Researcher: The target is a type II toxin-antitoxin system RelE/ParE family toxin from Verrucomicrobiota, and the binder is a nanobody, numbered sequentially rather than by an antibody scheme.

Target: MDVRIEDSAERDLLNGFWFYEDQDPGMGEYFLTKIREEIQELAGCGGVHRKRHGFHFCPARRFPHGFYYQITSETVKVYAVLDCRRSPRWIRRQLNSR

Starting design: QVQLQESGGGLVQAGGSLRLSCTTSGFSLSLSTISWFRQAPGEEREFVGAILVPGGKTDYADSVKGRFTISRDNAKNTFYLQMNSLKTEDTAVYYCAAKNIITNSGPDEYDYWGQGTQVTVSS

This is the structural model for those sequences.
Amino acid sequence: MDVRIEDSAERDLLNGFWFYEDQDPGMGEYFLTKIREEIQELAGCGGVHRKRHGFHFCPARRFPHGFYYQITSETVKVYAVLDCRRSPRWIRRQLNSR
Amino acid sequence: QVQLQESGGGLVQAGGSLRLSCTTSGFSLSLSTISWFRQAPGEEREFVGAILVPGGKTDYADSVKGRFTISRDNAKNTFYLQMNSLKTEDTAVYYCAAKNIITNSGPDEYDYWGQGTQVTVSS
Repeated sequence: MDVRIEDSAERDLLNGFWFYEDQDPGMGEYFLTKIREEIQELAGCGGVHRKRHGFHFCPARRFPHGFYYQITSETVKVYAVLDCRRSPRWIRRQLNSR
Repeated sequence: QVQLQESGGGLVQAGGSLRLSCTTSGFSLSLSTISWFRQAPGEEREFVGAILVPGGKTDYADSVKGRFTISRDNAKNTFYLQMNSLKTEDTAVYYCAAKNIITNSGPDEYDYWGQGTQVTVSS
């Protein structure tokens, strides 16, 4: 399947980049590199993950984030990449706006 | 539609300077790498330099380090290649290229290319 990043997820990734880059130079690039690898893997196994808040959910392996996605016309559309250490209420609020 | 347009090419004497521009439209720059390549007649396309848009980190081919500088206009979707101390060996068609860091299929794959601008360095 093809994989697409929706605008809302792109903003999440940019926020994540700056969060890690501000802590240690180069960590923002590392974050994006590892997240990219895992997003590309969704093309092979998209739709096997159970849903949360109306989206399929896949936890990231290298960072405490989760991928929230839907499948449309054989395309994996990633709507959010959120830090799972945030409260469940905050996460629901983010997803409700997507 | 993603569009990249180079400008600023021309004829310059060896030892001179030239600034190329790459104007981008139709895609988000926030998670992009913008790169410059060049190709002389009968040769393979050669990497010149790149800028990682988030953070602004740059990287250059050894052949141009210290002479070429990539920068960005914060108010515009425009990237510059400042070329100083030009040599006849720098004569080539210069291309800008763009990739999205997340959705690009490989580390050396660029999704979008400009049409190129000719730079000619005379002795």

How does the nanobody sit?

Modeller: All structures and outcomes here are computed, not measured. The nanobody covers a mostly helical patch. In CDR1, Ser28 hydrogen-bonds to target Glu10, Ser30 rests on target Leu14, and Leu31 lies against target Glu10, Leu13 and Leu32. In CDR2, Pro54 meets target Phe17, while Leu52 contacts target Glu29 and Lys57 forms a salt bridge with it.

In CDR3, Ile101 meets target Leu32, Ile102 nestles among target Ile5, Leu13, Arg36 and Ile39, and Thr103 touches target Ile5. Backbone hydrogen bonds link Ile101 and Asn104 to target Arg36, and Ile102 to target Gln40.

Researcher: What does alanine in place of the nanobody's Ser30 do?

Modeller: The modelled interface improves greatly, and the mutation is kept. The contact shifts from target Leu14 to Glu10, and binder Asn104 gains a hydrogen bond to target Arg36. A small nonpolar group may fit here without the cost of burying a hydroxyl.

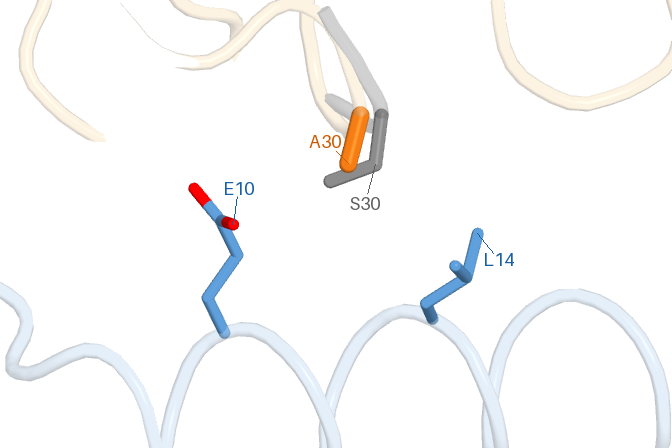
Alanine (orange) in place of Ser30 (gray), with target Glu10 and Leu14 in blue. Throughout, dashed lines are the polar contacts of just the one model drawn; the text follows the consensus of the predictions, so the two can differ.

Researcher: Building on that, what about tyrosine in place of Ser28, arginine in place of Ala30, tyrosine in place of Leu52 and glutamine in place of Ile102?

Modeller: The predicted effect is strongly negative, and no reliable pose emerges. Polar glutamine may suit Ile102's largely hydrophobic surroundings poorly, and the larger CDR1 residues may crowd target Glu10, but these causes cannot be separated.

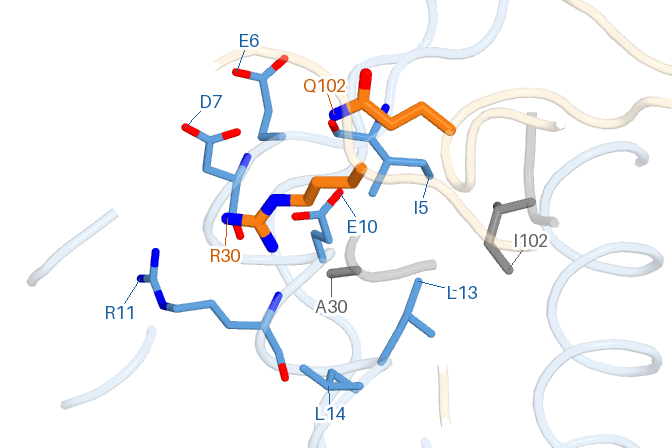
Glutamine in place of Ile102 and arginine in place of Ala30, overlaid on the earlier pose near target Ile5, Glu10, Leu13 and Leu14.

Researcher: And proline in place of Ser105?

Modeller: In this design it is expected to hurt badly. Serine only grazes target Arg36, and proline makes no lasting contact. Meanwhile binder Asn104 loses its hydrogen bonds to that arginine, and binder Ile101 leaves target Leu32. Proline's restricted backbone may distort the surrounding loop.

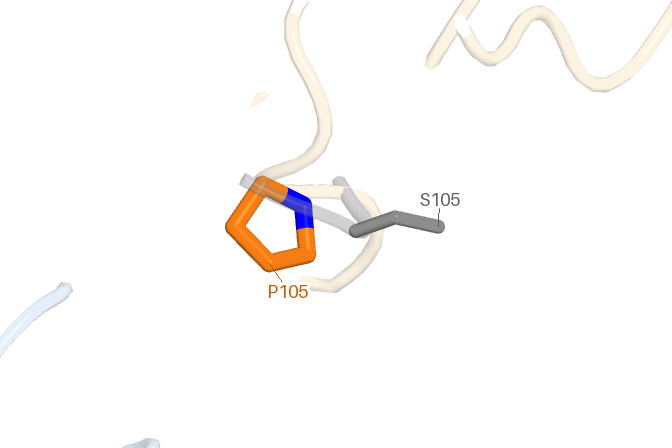
Proline in place of the nanobody's Ser105.

Researcher: How does methionine in place of Leu31 fare?

Modeller: It is computed to be highly unfavorable. In the best design so far, leucine lies against target Glu10, Leu13, Leu14 and Leu32; with methionine, the nanobody's placement becomes uncertain. Both are hydrophobic, so leucine's branched shape probably matters.

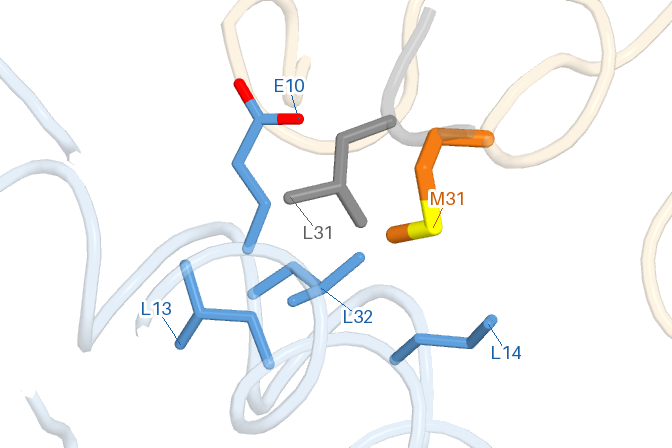
Methionine in place of Leu31, with target Glu10, Leu13, Leu14 and Leu32.

Researcher: Suppose CDR3 takes valine in place of Ile101, glycine in place of Ile102, serine in place of Thr103 and leucine in place of Gly106?

Modeller: The modelled interface deteriorates sharply, leaving no trustworthy pose. The first three mutations trim side chains that meet target residues including Ile5, Leu13 and Leu32, while the fourth adds bulk near target Arg36. Lost hydrophobic contact is a plausible cause.

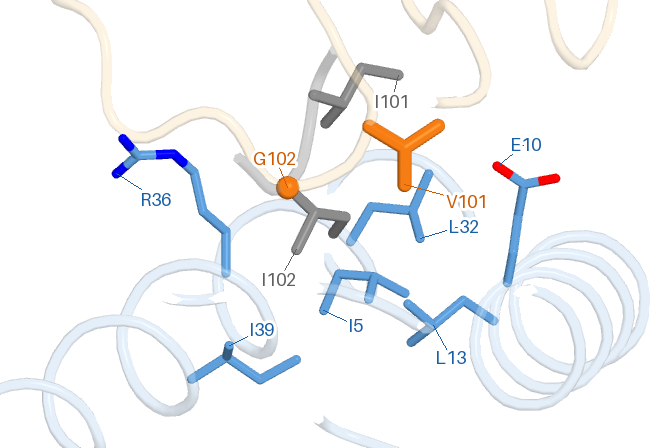
Glycine in place of Ile102 and valine in place of Ile101, overlaid on the earlier pose near target Ile5, Leu13, Leu32, Arg36 and Ile39.

Researcher: What about phenylalanine in place of Leu31?

Modeller: That is predicted to diminish binding greatly, and the complex has no dependable arrangement. The rigid ring may be too large for leucine's space among target Leu13, Leu14 and Leu32. As with methionine, being hydrophobic seems insufficient.

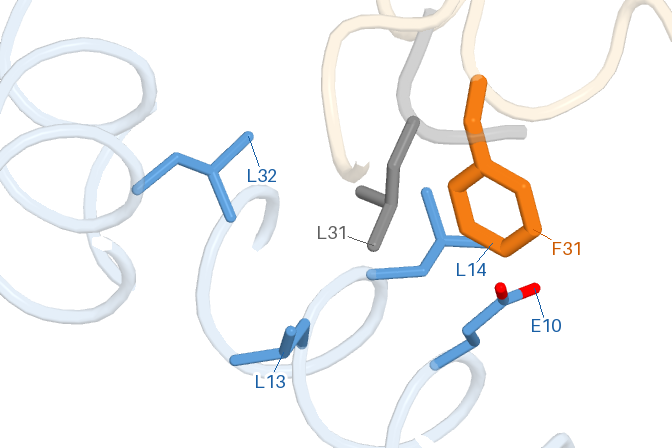
Phenylalanine in place of Leu31, with target Glu10, Leu13, Leu14 and Leu32.

Researcher: The next step has isoleucine in place of Leu52, leucine in place of both Pro54 and Ile101, and phenylalanine in place of Ile102.

Modeller: Together they are computed to be very unfavorable, with no settled pose. The original residues meet target Glu29, Phe17, Leu32 and the patch around Ile5, respectively. Every replacement is still nonpolar, which suggests a problem of shape or loop conformation.

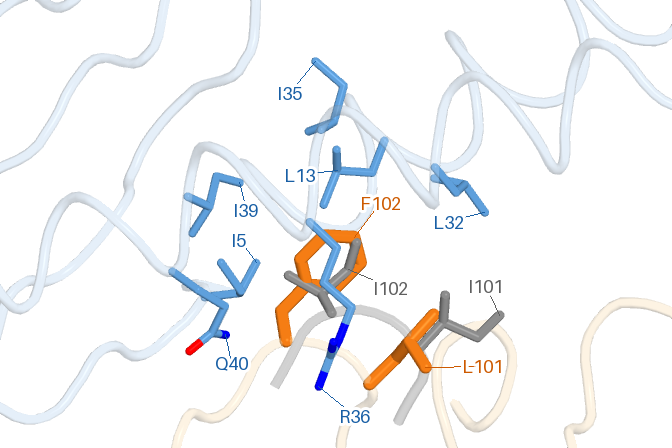
Phenylalanine in place of Ile102 and leucine in place of Ile101, near target Ile5, Leu13, Leu32, Arg36 and Ile39.

Researcher: And glycine in place of Ser28, aspartate in place of Gly55, leucine in place of Ile101 and valine in place of Ile102?

Modeller: This set is expected to hurt severely, and its contacts cannot be assigned. Glycine lacks a hydroxyl to offer target Glu10, aspartate brings charge near target Phe17 and Trp18, and both CDR3 isoleucines give way to different shapes. Any of these could contribute.

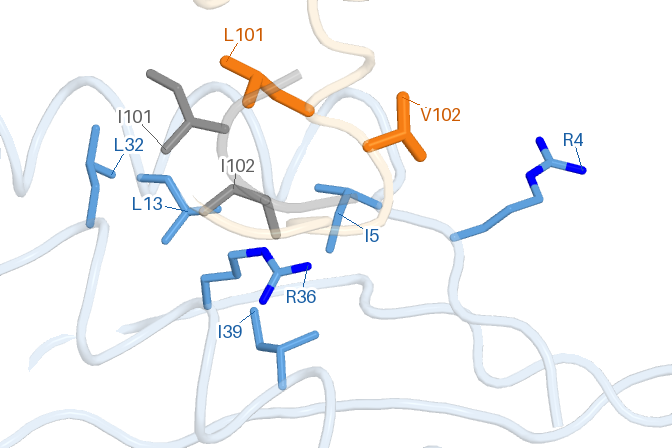
Valine in place of Ile102 and leucine in place of Ile101, overlaid on the earlier pose near target Ile5, Leu13, Leu32, Arg36 and Ile39.

Researcher: What happens with alanine in place of Ser28, phenylalanine in place of Leu31, and isoleucine in place of both Pro54 and Ser105?

Modeller: Predicted binding diminishes steeply, and the placement is unreliable. The phenylalanine is already unfavorable alone and might suffice, though changes beside target Glu10, Phe17 and Arg36 could add to it.

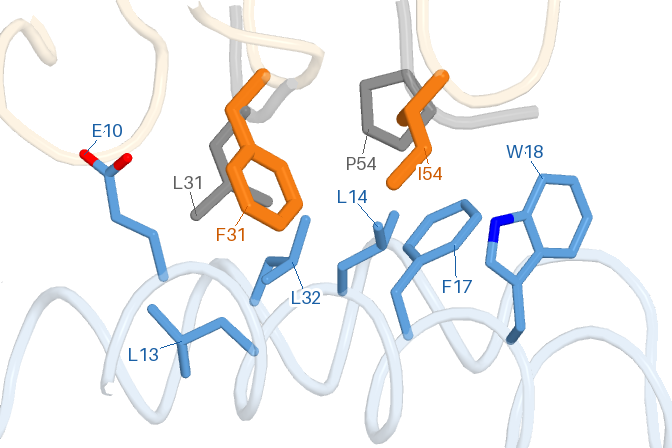
Phenylalanine in place of Leu31 and isoleucine in place of Pro54, near target Leu13, Leu14, Phe17, Trp18 and Leu32.

Researcher: How about tryptophan in place of Ile101?

Modeller: A large negative effect is predicted, without a credible pose. Isoleucine rests on target Leu32 and makes a backbone hydrogen bond with target Arg36. A bulky indole may prevent that close approach.

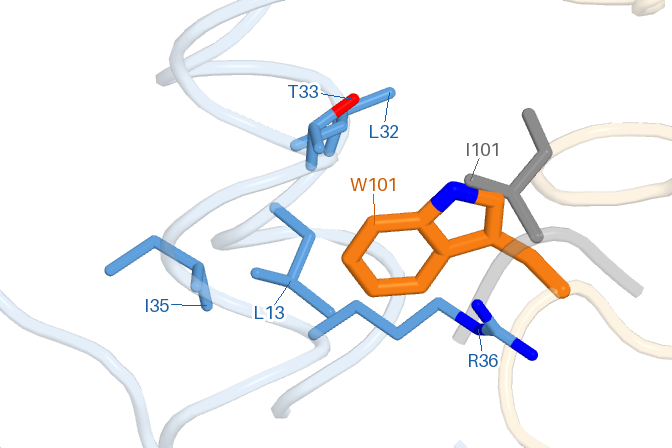
Tryptophan in place of Ile101, with target Leu13, Leu32, Thr33, Ile35 and Arg36.

Researcher: Take threonine in place of Ala30, lysine in place of Leu31, methionine in place of Asn104 and glutamine in place of Gly106.

Modeller: The modelled interface deteriorates greatly, and its geometry is unresolved. Lysine would put a charge among the target's leucines, and methionine lacks asparagine's amide for hydrogen bonding to target Arg36. Both are plausible costs, but neither is isolated.

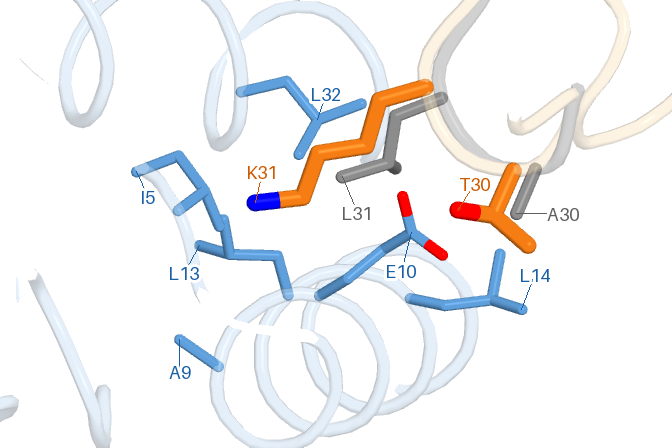
Lysine in place of Leu31 and threonine in place of Ala30, overlaid on the earlier pose near target Glu10, Leu13, Leu14 and Leu32.

Researcher: What does asparagine in place of Ala30 do?

Modeller: It is computed to be strongly unfavorable. Asparagine contacts target Leu14 instead of Glu10, as the original serine does, and binder Ile101 loses target Leu32. Both polar residues fare much worse than alanine, suggesting that this spot prefers something small and nonpolar.

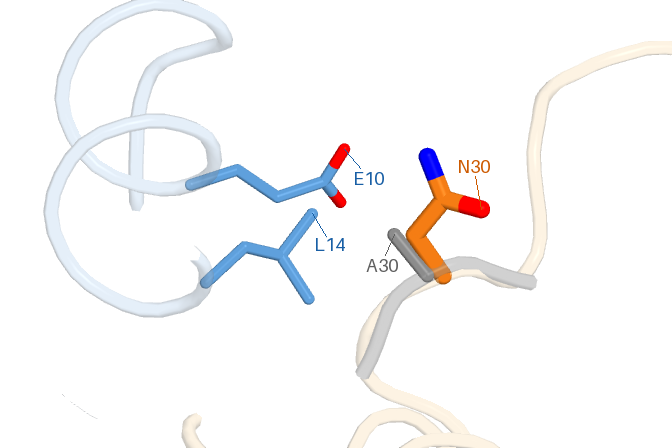
Asparagine in place of Ala30, with target Glu10 and Leu14.

Researcher: And alanine in place of both Pro54 and Pro107, leucine in place of Asn104 and glycine in place of Ser105?

Modeller: The predicted effect is heavily negative, with no clear pose. Removing prolines and adding glycine may loosen the loops facing target Phe17 and Arg36, and leucine's side chain cannot hydrogen-bond to that arginine. Their individual shares are unknown.

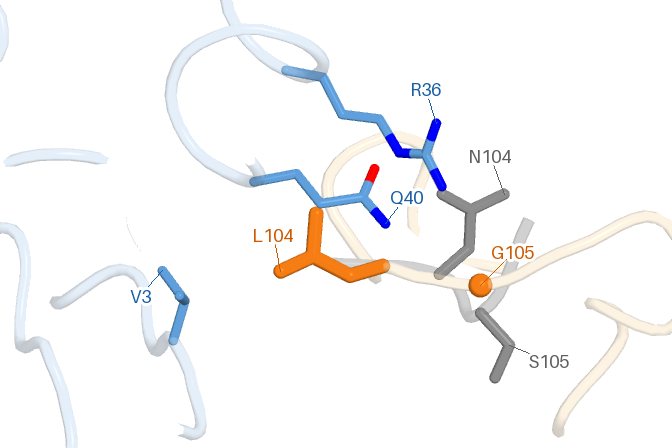
Leucine in place of Asn104 and glycine in place of Ser105, with target Val3, Arg36 and Gln40.

Researcher: What about glycine in place of Leu31, alanine in place of Pro54, tyrosine in place of Ser105 and isoleucine in place of Gly106?

Modeller: That step is expected to hurt a great deal, and the nanobody cannot be placed reliably. It strips side-chain surface facing the target's leucines and Phe17, while enlarging residues that merely brush target Arg36. Both cavities and crowding could result.

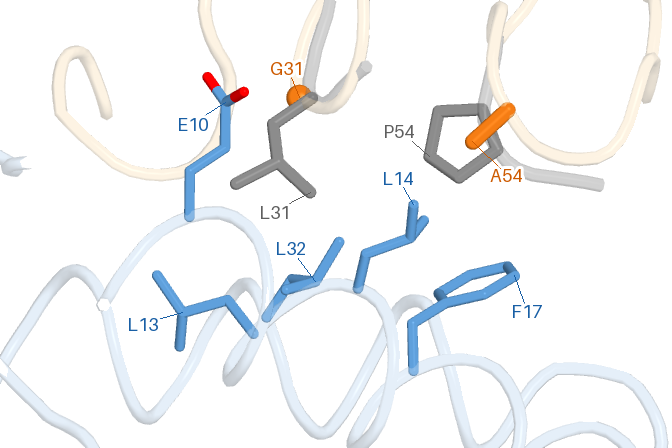
Glycine in place of Leu31 and alanine in place of Pro54, overlaid on the earlier pose near target Glu10, Leu13, Leu14, Phe17 and Leu32.

Researcher: And tryptophan in place of Pro54?

Modeller: Binding is predicted to diminish sharply, with the pose left in doubt. Compact proline sits against target Phe17. Tryptophan could in principle stack on that ring, but it may be too large or remove a useful constraint on CDR2.

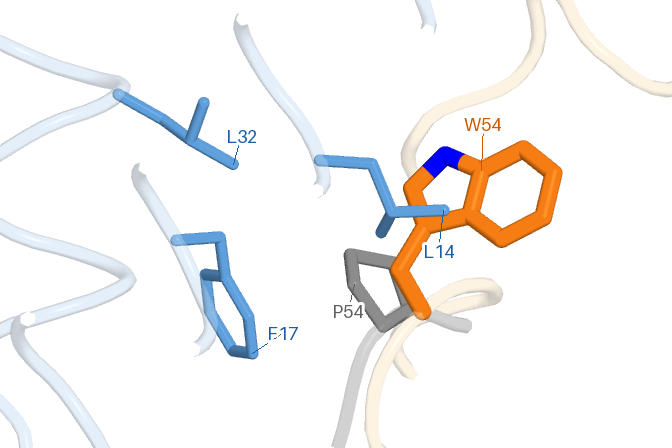
Tryptophan in place of Pro54, overlaid on the earlier pose near target Leu14, Phe17 and Leu32.

Researcher: What happens with arginine in place of both Leu52 and Lys57, glycine in place of Asn104 and proline in place of Ser105?

Modeller: The predicted effect is positive, and all four join Ala30 in the best design so far. Going into this step, Lys57 only grazes target Glu29; Arg57 lies against it and forms a salt bridge, while Arg52 makes less contact with it than leucine does. Gly104 gives up asparagine's side-chain hydrogen bond to target Arg36 but retains the backbone one. Binder Ile102 gains a backbone hydrogen bond to that arginine, and binder Thr103 reaches target Arg4.

Charge pairing and a better-seated CDR3 may both contribute. Since Pro105 is unfavorable alone, its effect appears to depend on the accompanying mutations.

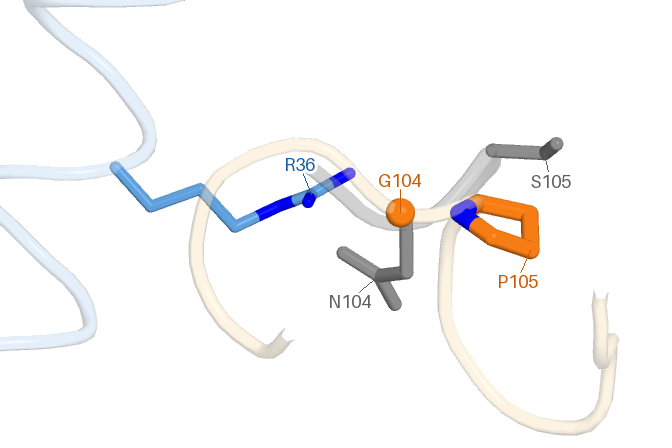
Glycine in place of Asn104 and proline in place of Ser105, with target Arg36.

Researcher: From there, how does arginine in place of Lys99 fare?

Modeller: It is computed to be unfavorable. Lysine has no persistent target contact, whereas arginine brings its positive charge close to target Arg36. Repulsion is the likely explanation.

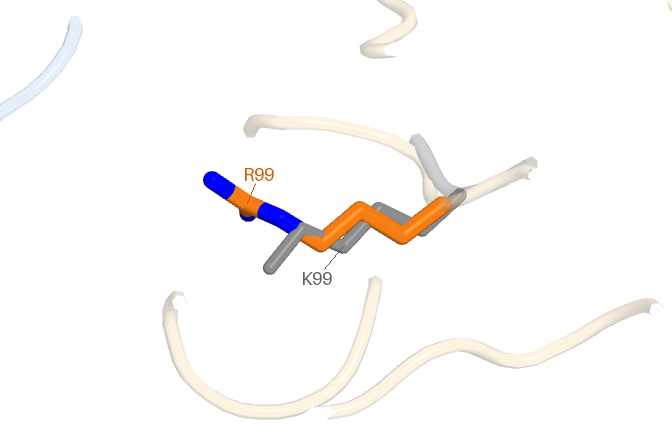
Arginine in place of the nanobody's Lys99.

Researcher: And asparagine in place of Gly104, restoring the original residue?

Modeller: The modelled interface deteriorates severely. Asparagine makes no stable contact, and the backbone hydrogen bonds from binder positions 102 and 104 to target Arg36 disappear. Binder Thr103 also leaves target Arg4, and binder Leu31 loses target Leu14. Both designs pairing Asn104 with Pro105 fare badly, so glycine may permit a backbone turn needed beside proline.

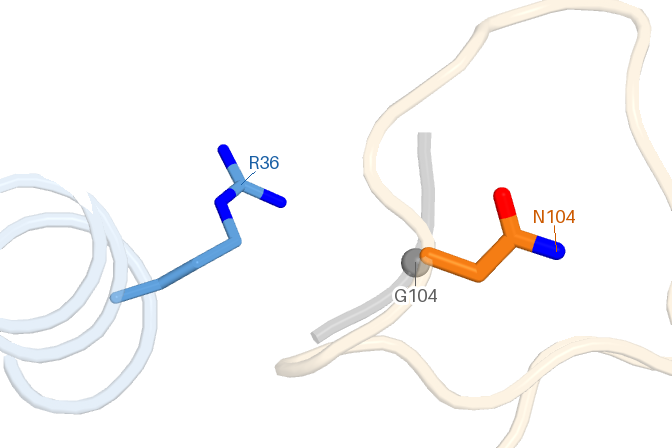
Asparagine in place of Gly104, with target Arg36.

Researcher: Which design is best overall?

Modeller: The one with alanine in place of Ser30, arginine in place of both Leu52 and Lys57, glycine in place of Asn104 and proline in place of Ser105. Its modelled interface improves greatly on the start and is predicted with confidence.

Final design: QVQLQESGGGLVQAGGSLRLSCTTSGFSLALSTISWFRQAPGEEREFVGAIRVPGGRTDYADSVKGRFTISRDNAKNTFYLQMNSLKTEDTAVYYCAAKNIITGPGPDEYDYWGQGTQVTVSS

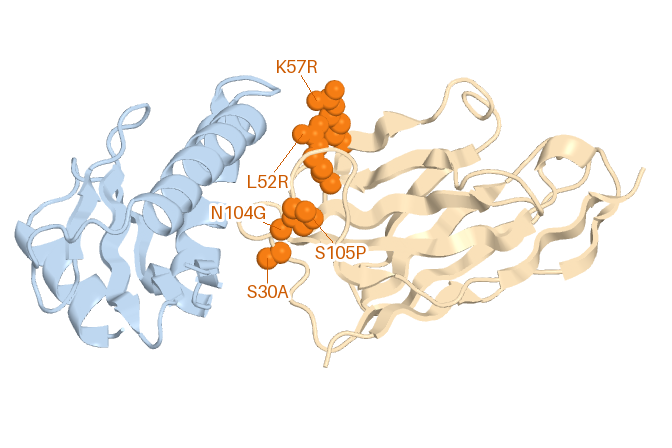
The final complex, with the target pale blue, the nanobody pale orange and side chains that differ from the start as orange spheres.

Researcher: So what does this target want from a binder?

Modeller: The predictions favor closely fitted nonpolar side chains: Leu31 against the target's leucines, Pro54 on target Phe17, Ile101 on target Leu32, and Ile102 among target Ile5, Leu13 and Ile39. Single mutations support the first three, while Ile102 changes only in combinations. At binder position 30, small, nonpolar alanine is preferred.

Around that core, the favored design has Ser28 hydrogen-bonding to target Glu10, Arg57 pairing with target Glu29, and Thr103 against target Arg4 and Ile5, though none is tested alone. CDR3 holds target Arg36 and Gln40 through backbone hydrogen bonds, with glycine favored at 104 when proline follows.

The predictions argue against reshaping Leu31, placing bulky aromatics at binder positions 54 or 101, using polar residues at 30, pairing Asn104 with Pro105, and bringing positive charge close to target Arg36.